User: The target is a phage protein from Bacteroidota.

Target sequence: MKSNTKIKLEDAINNAEHYIEQMLLMDDKKLSKHLILFRIQMEMAYKQKNFEAYELLYEYEKQVFTAIIRKDKTLMSMKGKGD

Starting minibinder: SVKSYGKRFIKRIKKAAKKSKDKDLKKILKRLARQLEDVMDDVDDATAELMANLPVDASADLLDNL

Folding the sequences together gives this model.
């Protein structure tokens, strides 16, 4: 029987692009706050030896980081085009 | 203590920006570091401590609130 954490991790991985695209619609400050909170939680999970939580938080952090980079690259492209 | 984790993370991002050979990525990381410094005022020790003690449940709320 899979733990709830493993079920959430599989969902996050399988739906990563969907979640990233929704994050592209979020405010930049909100995304940045989520990124730093996920990082803090990862370090605490690691110290607690809760490696299942660490893996899930790492996937969440990856998605937020990807969204932040993708948003900035889009803004750079739009600035260059003037559209 | 939990604020120290956030400050250390910001320092790591600044270091990554300095080492980056990709000009676009370097700009992105510098902007991110400044924005993270700005939002650190919104991260308090009590909130971060609570989320660190219940990381899976609190983190899932973030994704559900998209």
């Amino acid at each position: 029987m899979k733990s709830n954490t493993k079920i959430k991790l599989e969902d996050a991985i399988n739906n990563a692009e969907h979640y990233i695209e929704q994050m592209l619609l979020m405010d930049d400050k909100k995304l940045s706050k989520h990124l730093i909170l996920f990082r803090i939680q990862m370090e605490m999970a690691y110290k607690q030896k809760n490696f299942e939580a660490y893996e899930l938080l790492y996937e969440y952090e990856k998605q937020v980081f990807t969204a932040i980079i993708r948003k900035d690259k889009t803004l750079m492209s739009m600035k260059g085009k003037g559209d | 203590s939990v604020k120290s984790y956030g400050k250390r993370f910001i320092k790591r991002i600044k270091k990554a920006a300095k080492k980056s050979k990709d000009k676009d990525l370097k700009k992105i990381l510098k902007r991110l570091a400044r924005q993270l410094e700005d939002v650190m005022d919104d991260v308090d020790d009590a909130t971060a401590e609570l989320m660190a003690n219940l990381p899976v449940d609190a983190s899932a709320d973030l994704l559900d609130n998209l």

Model: Every structure and binding outcome here is a prediction from a modelled interface, not a measurement.

User: How would glutamate in place of the binder's Arg12, asparagine in place of Gln35 and valine in place of Leu63 change engagement?

Model: Arg12 pairs with target Glu43 but sits near Arg39; Gln35 touches target Asp28, Lys29 and Ser32; Leu63 touches target Tyr60. Predicted engagement strengthens, making this mutant the incumbent, the base for further substitutions. Glu12 forms a salt bridge with target Arg39, plausibly turning repulsion into attraction. Asn35 keeps target Lys29, and Val63 meets target Tyr19.

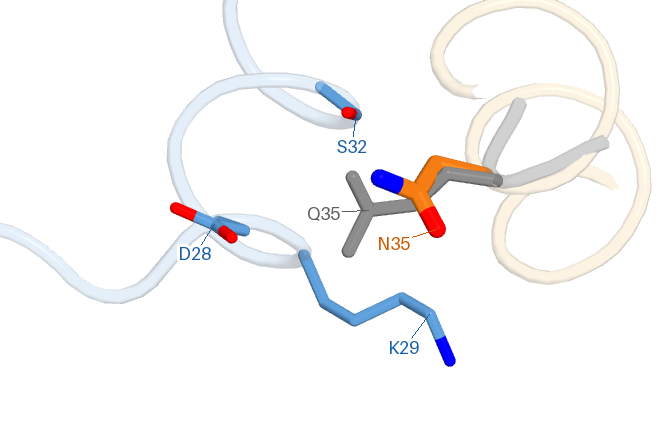
Asparagine (orange) in place of binder Gln35 (gray), with target Asp28, Lys29 and Ser32 (blue). Here and below, any dashes link polar atoms that lie close in one sampled model; only those that persist from model to model count as bonds in the text.

User: If the incumbent acquires methionine in place of Ser4, leucine in place of Ala48 and methionine in place of Leu54, which way does binding move?

Model: Of these, only Leu54 reaches the target, grazing its Gln41. Predicted binding moves upward, and all three carry forward. Leu48 brushes target Leu37 and Ile40, and binder Met51 gains a backbone hydrogen bond to target Gln41, perhaps seating the third helix better.

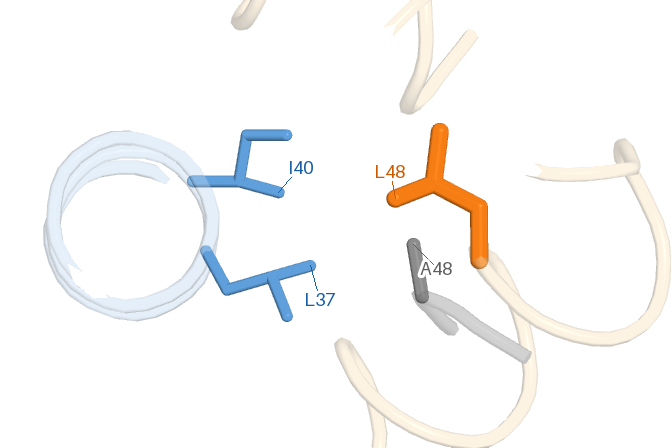
Leucine in place of Ala48, with target Leu37 and Ile40.

User: What do leucine in place of Phe9, valine in place of Ile13, glutamate in place of Asp57 and alanine in place of Ser59 do to affinity?

Model: Phe9 contacts target Leu35, Ile36 and Arg39; Ile13 meets target Phe65; the others touch target Lys8. Predicted affinity rises, giving a new incumbent. Leu9 adds target Phe65, which Val13 retains; Ala59 rests on target Gln41; Glu57 grazes target Asn4. The smaller hydrophobic side chains may nest better.

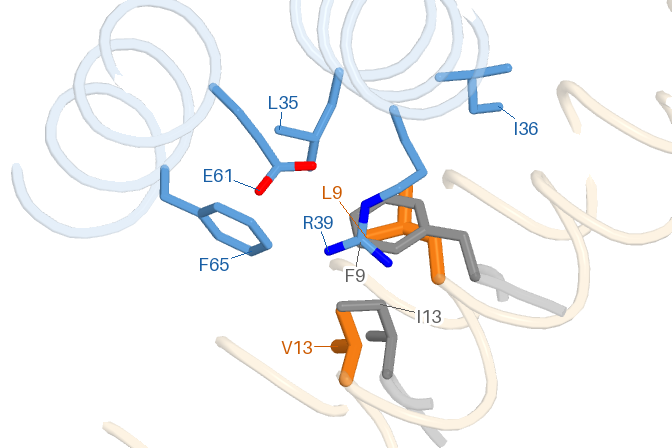
Leucine in place of Phe9 and valine in place of Ile13, with target Leu35, Ile36, Arg39 and Phe65.

User: Characterise binding with isoleucine in place of Val13, methionine in place of Leu25, glutamate in place of Val39 and phenylalanine in place of Met51.

Model: Val13 touches target Phe65; Leu25, target Ile69; Val39, target Lys29, Lys33 and Ile36; Met51, target Leu37, Ile40 and Gln41. Predicted binding is greatly impaired, so the incumbent stays. Ile13, Glu39 and Phe51 lose target Phe65, Ile36 and Ile40 respectively, suggesting that bulk and charge loosen hydrophobic packing.

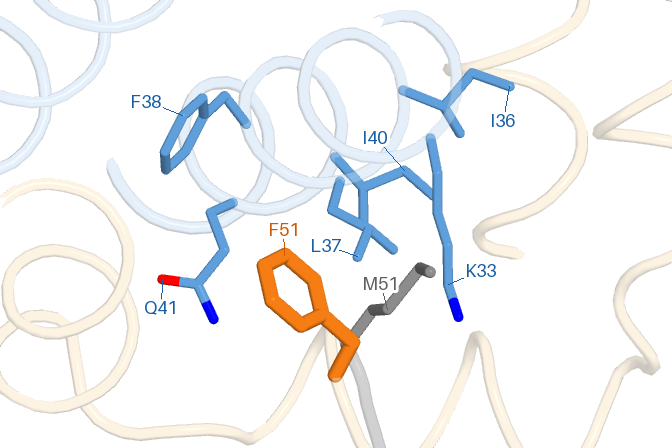
Phenylalanine in place of Met51, with target Leu37, Ile40 and Gln41.

User: How would histidine in place of Arg31, methionine in place of Leu32, threonine in place of Asn35 and phenylalanine in place of Leu36 change engagement?

Model: Arg31 bridges target Asp28 and Asp72; Asn35 grazes the target; the leucines cover target Ser32, Leu35, Ile36, Phe65 and Ile68. Modelled engagement weakens sharply, and the mutant is dropped. His31 trades both salt bridges for a hydrogen bond to target Asp28, and Met32 loses target Leu35. Both changes probably contribute.

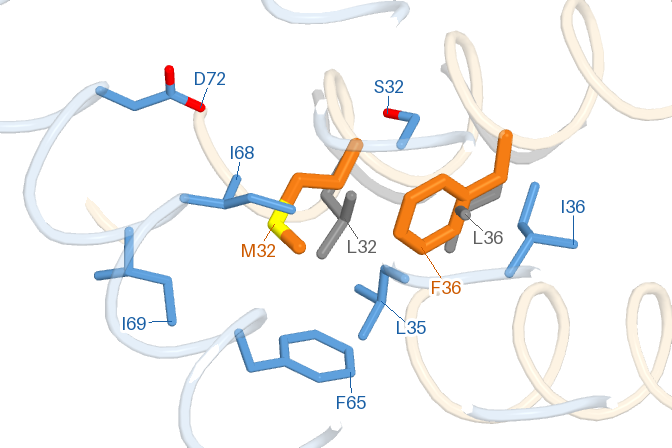
Phenylalanine in place of Leu36 and methionine in place of Leu32, with target Leu35, Ile36, Phe65 and Ile68.

User: With asparagine in place of Leu32, glutamine in place of Glu57 and phenylalanine in place of Leu66, where would binding move?

Model: Leu32 lies against target Leu35, Phe65 and Ile68; Glu57 grazes target Asn4; Leu66 meets target Met23. Predicted binding moves far downward, so the incumbent holds. Asn32 keeps only target Ile68. A polar amide probably suits this greasy patch poorly, outweighing fresh contacts from the other substitutions.

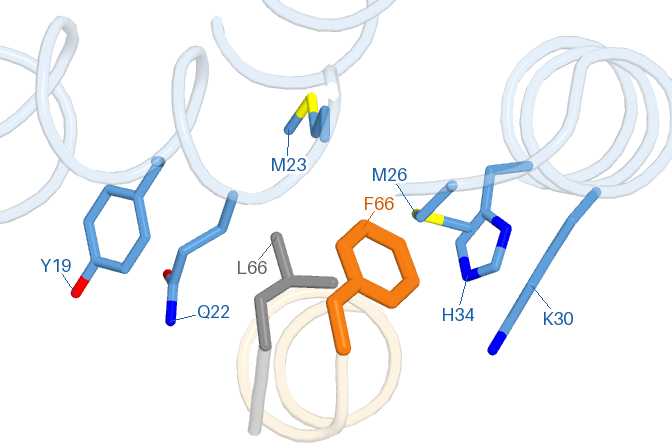
Phenylalanine in place of Leu66, with target Met23, Met26, Lys30 and His34.

User: What happens to affinity with tryptophan in place of Tyr5, arginine in place of Leu9, and phenylalanine in place of both Asp64 and Leu66?

Model: Tyr5 covers target Ile40, Glu43 and Met44; Leu9, target Leu35, Ile36, Arg39 and Phe65; Leu66, target Met23. Asp64 pairs with target Lys8. Predicted affinity falls, and nothing carries forward. Arg9 pairs with target Glu61 but loses the target's Leu35 and Phe65 and crowds its positive Arg39, possibly outweighing new packing by Trp5 and Phe64.

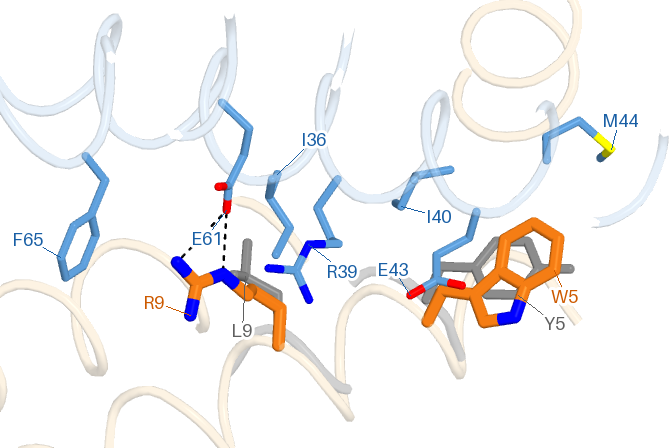
Arginine in place of Leu9 and tryptophan in place of Tyr5, with target Arg39, Ile40, Met44 and Glu61.

User: Characterise binding with glutamate in place of Asp24, leucine in place of Met40 and alanine in place of Asp61.

Model: The originals touch target Met76, Ile36 and, faintly, Lys8, respectively. Predicted binding is essentially unchanged, and the incumbent remains. Glu24 keeps its contact, Leu40 touches more lightly and Ala61 loses touch, suggesting tolerant positions.

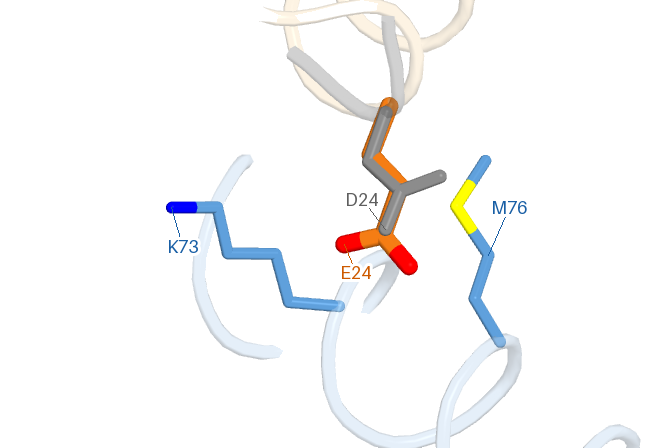
Glutamate in place of Asp24, with target Lys73 and Met76.

User: Do glutamate in place of Asp22, threonine in place of Leu32, alanine in place of Val39 and arginine in place of Ala59 reduce affinity?

Model: Asp22 grazes target Lys73; Leu32 fills the patch around target Phe65; Val39 touches target Lys29, Lys33 and Ile36; Ala59 meets target Gln41. Yes, predicted affinity drops steeply, so the incumbent stands. Thr32 only skims its patch and Ala39 loses target Ile36, so both may be too short.

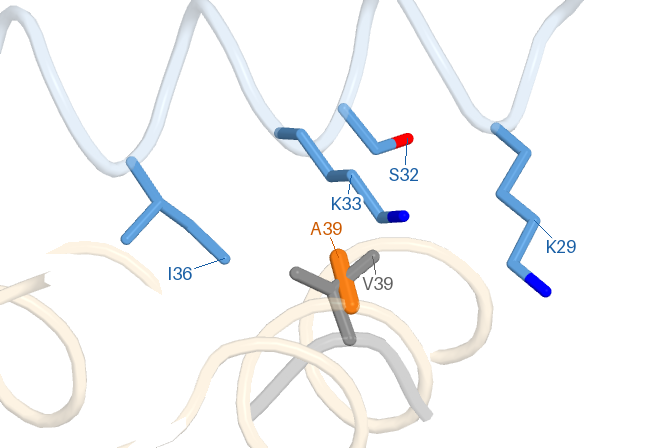
Alanine in place of Val39, with target Lys29, Ser32, Lys33 and Ile36.

User: How would glutamate in place of Ile28, glutamine in place of Ala52 and phenylalanine in place of Leu66 change engagement?

Model: Ile28 nestles among target Ile69, Asp72, Lys73 and Met76; Ala52 touches target Met44; Leu66, target Met23. Predicted engagement weakens greatly, and the mutant is discarded. No reliable bound arrangement emerges, so repulsion between Glu28 and target Asp72 is only a guess.

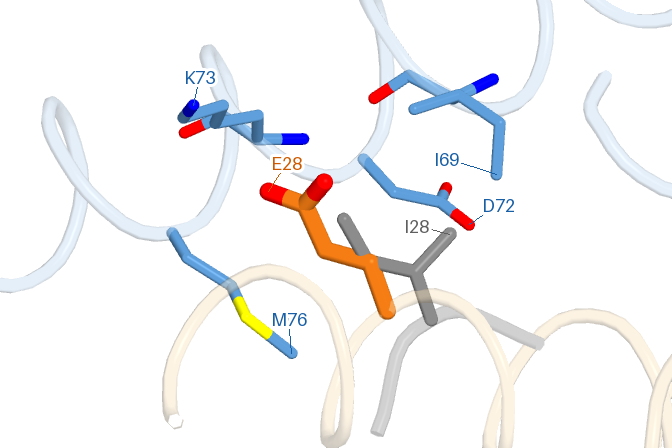
Glutamate in place of Ile28, with target Ile69, Asp72, Lys73 and Met76.

User: Given isoleucine in place of Val13, leucine in place of Asp24, glutamate in place of Asp42 and threonine in place of Val63, which way would binding move?

Model: Val13 touches target Phe65; Asp24, target Met76; Val63, target Tyr19, Phe38 and Tyr60. Asp42 grazes target Lys29. The predicted direction is downward, leaving the incumbent in place. Glu42 gains a salt bridge with that lysine, but Thr63 keeps only target Tyr60 and Ile13 merely brushes target Phe65. Lost packing against aromatic rings may be responsible.

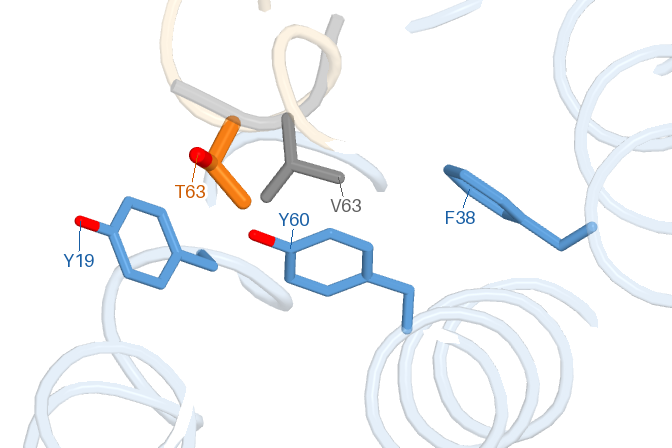
Threonine in place of Val63, with target Tyr19, Phe38 and Tyr60.

User: What do tyrosine in place of Met51, threonine in place of Met54 and isoleucine in place of Val63 do to affinity?

Model: Both methionines make backbone hydrogen bonds to target Gln41; Met51 also covers target Leu37 and Ile40; Val63 occupies the aromatic cluster. Computed affinity is reduced, so none is kept. Thr54 loses its hydrogen bond, Tyr51 loses target Ile40 and Ile63 loses target Phe38, suggesting a poorer fit.

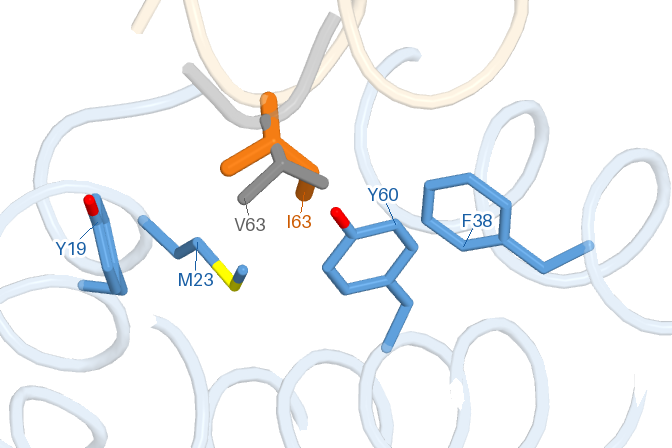
Isoleucine in place of Val63, with target Tyr19, Met23, Phe38 and Tyr60.

User: Characterise binding with threonine in place of Ile28, arginine in place of Leu36 and leucine in place of Met51.

Model: Ile28 sits between target Ile69 and Met76; Leu36 covers target Ser32, Leu35 and Ile36; Met51, target Leu37, Ile40 and Gln41. Predicted binding is severely impaired, and the incumbent stays. The modelled complex is too uncertain to show contacts, though burying polar or charged groups is plausibly costly.

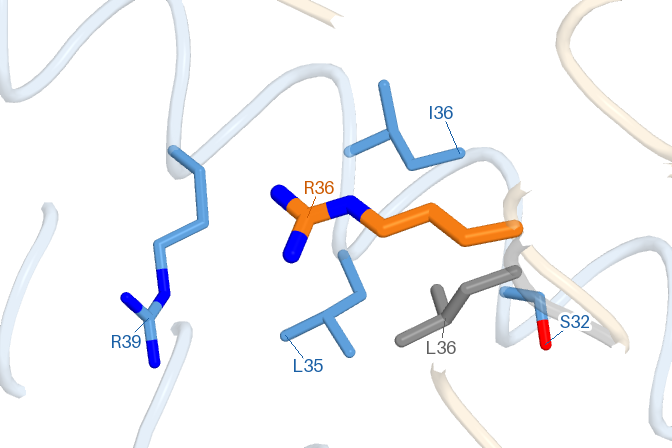
Arginine in place of Leu36, with target Ser32, Leu35, Ile36 and Arg39.

User: Do lysine in place of Glu12, arginine in place of Leu48, isoleucine in place of Ala60 and asparagine in place of Asp61 reduce affinity?

Model: Glu12 pairs with target Arg39; Ala60 touches target Lys8 and Tyr60; Leu48 and Asp61 graze target Ile40 and Lys8 respectively. Yes, expected affinity decreases sharply, and the mutant is set aside. Arg48 rests on target Ile40, but Lys12 probably repels target Arg39, and Ile60, only skimming target Tyr60, may be too bulky.

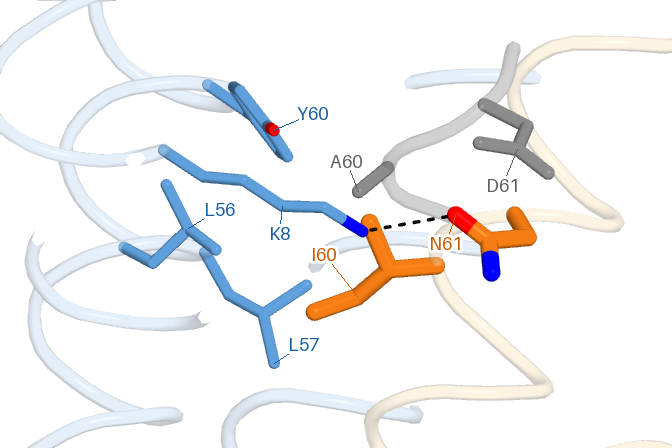
Isoleucine in place of Ala60 and asparagine in place of Asp61, with target Lys8 and Tyr60.

User: How would isoleucine in place of Val2, aspartate in place of Glu12 and valine in place of Ile28 change engagement?

Model: Val2 touches target Ile40; Glu12, target Arg39; Ile28, target Ile69, Asp72, Lys73 and Met76. Predicted engagement weakens, so the incumbent holds. Ile2 and Asp12 keep their partners, while Val28 loses target Lys73 and Met76, making its shorter reach the likeliest cause.

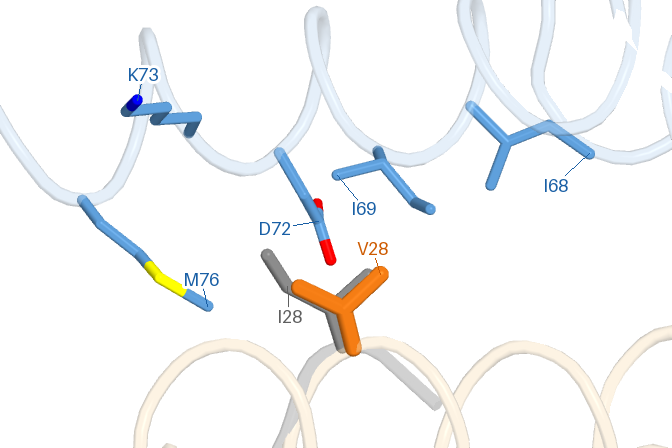
Valine in place of Ile28, with target Ile69, Asp72, Lys73 and Met76.

User: With methionine in place of Leu32, lysine in place of Met51, threonine in place of Val56 and glutamate in place of Leu66, where would binding move?

Model: The originals rest on hydrophobic surfaces that include target Phe65, Leu37, Ala53 and Met23, respectively. Predicted binding moves far downward, and the incumbent remains. The binder sits differently, with no substituted residue in steady contact, perhaps because several hydrophobic anchors turn polar together.

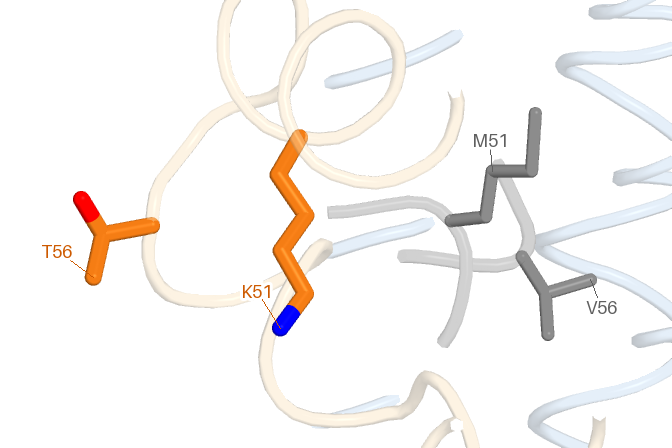
Lysine in place of Met51 and threonine in place of Val56, with the old binder laid onto the new pose and no target residue near enough to draw.

User: Which design is best overall, and what does this target want?

Model: The third mutant, carrying the substitutions of the first two, is best and is predicted to bind far better than the start.

Final sequence: SVKMYGKRLIKEVKKAAKKSKDKDLKKILKRLARNLEDVMDDVDDATLELMANMPVEAAADLVDNL

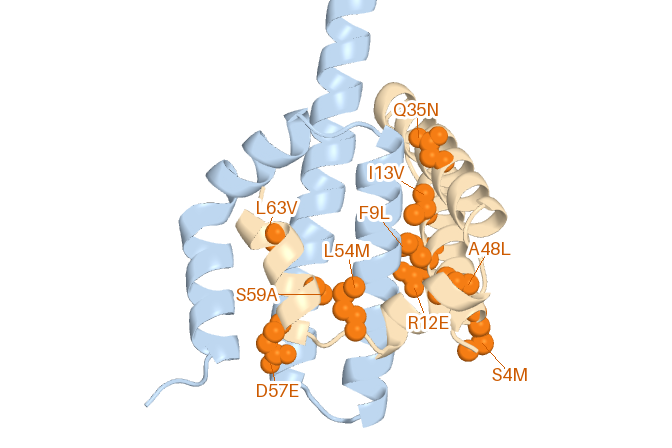
The final complex, with the target pale blue, the binder pale orange and side chains that differ from the start as orange spheres.

Because the substitutions come in groups, individual roles are inferred. The predictions favor aliphatic side chains of matched size: binder Leu9, Val13, Leu32, Leu36 and Val39 over target Leu35, Ile36, Phe65 and Ile68, and binder Ile28 reaching from target Ile69 to Met76. They also favor Met51 against target Leu37 and Gln41, a small Ala60, and Val63 among target Tyr19, Phe38 and Tyr60.

Around that packing, they favor complementary charges: binder Glu12 facing target Arg39, and binder Arg31 between target Asp28 and Asp72. Binder positions 24, 40 and 61 appear to tolerate modest changes.

The predictions disfavor positive charge at binder positions 9 and 12, polar or shorter side chains at 28 and 32, and aromatic bulk or charge at 36 and 51.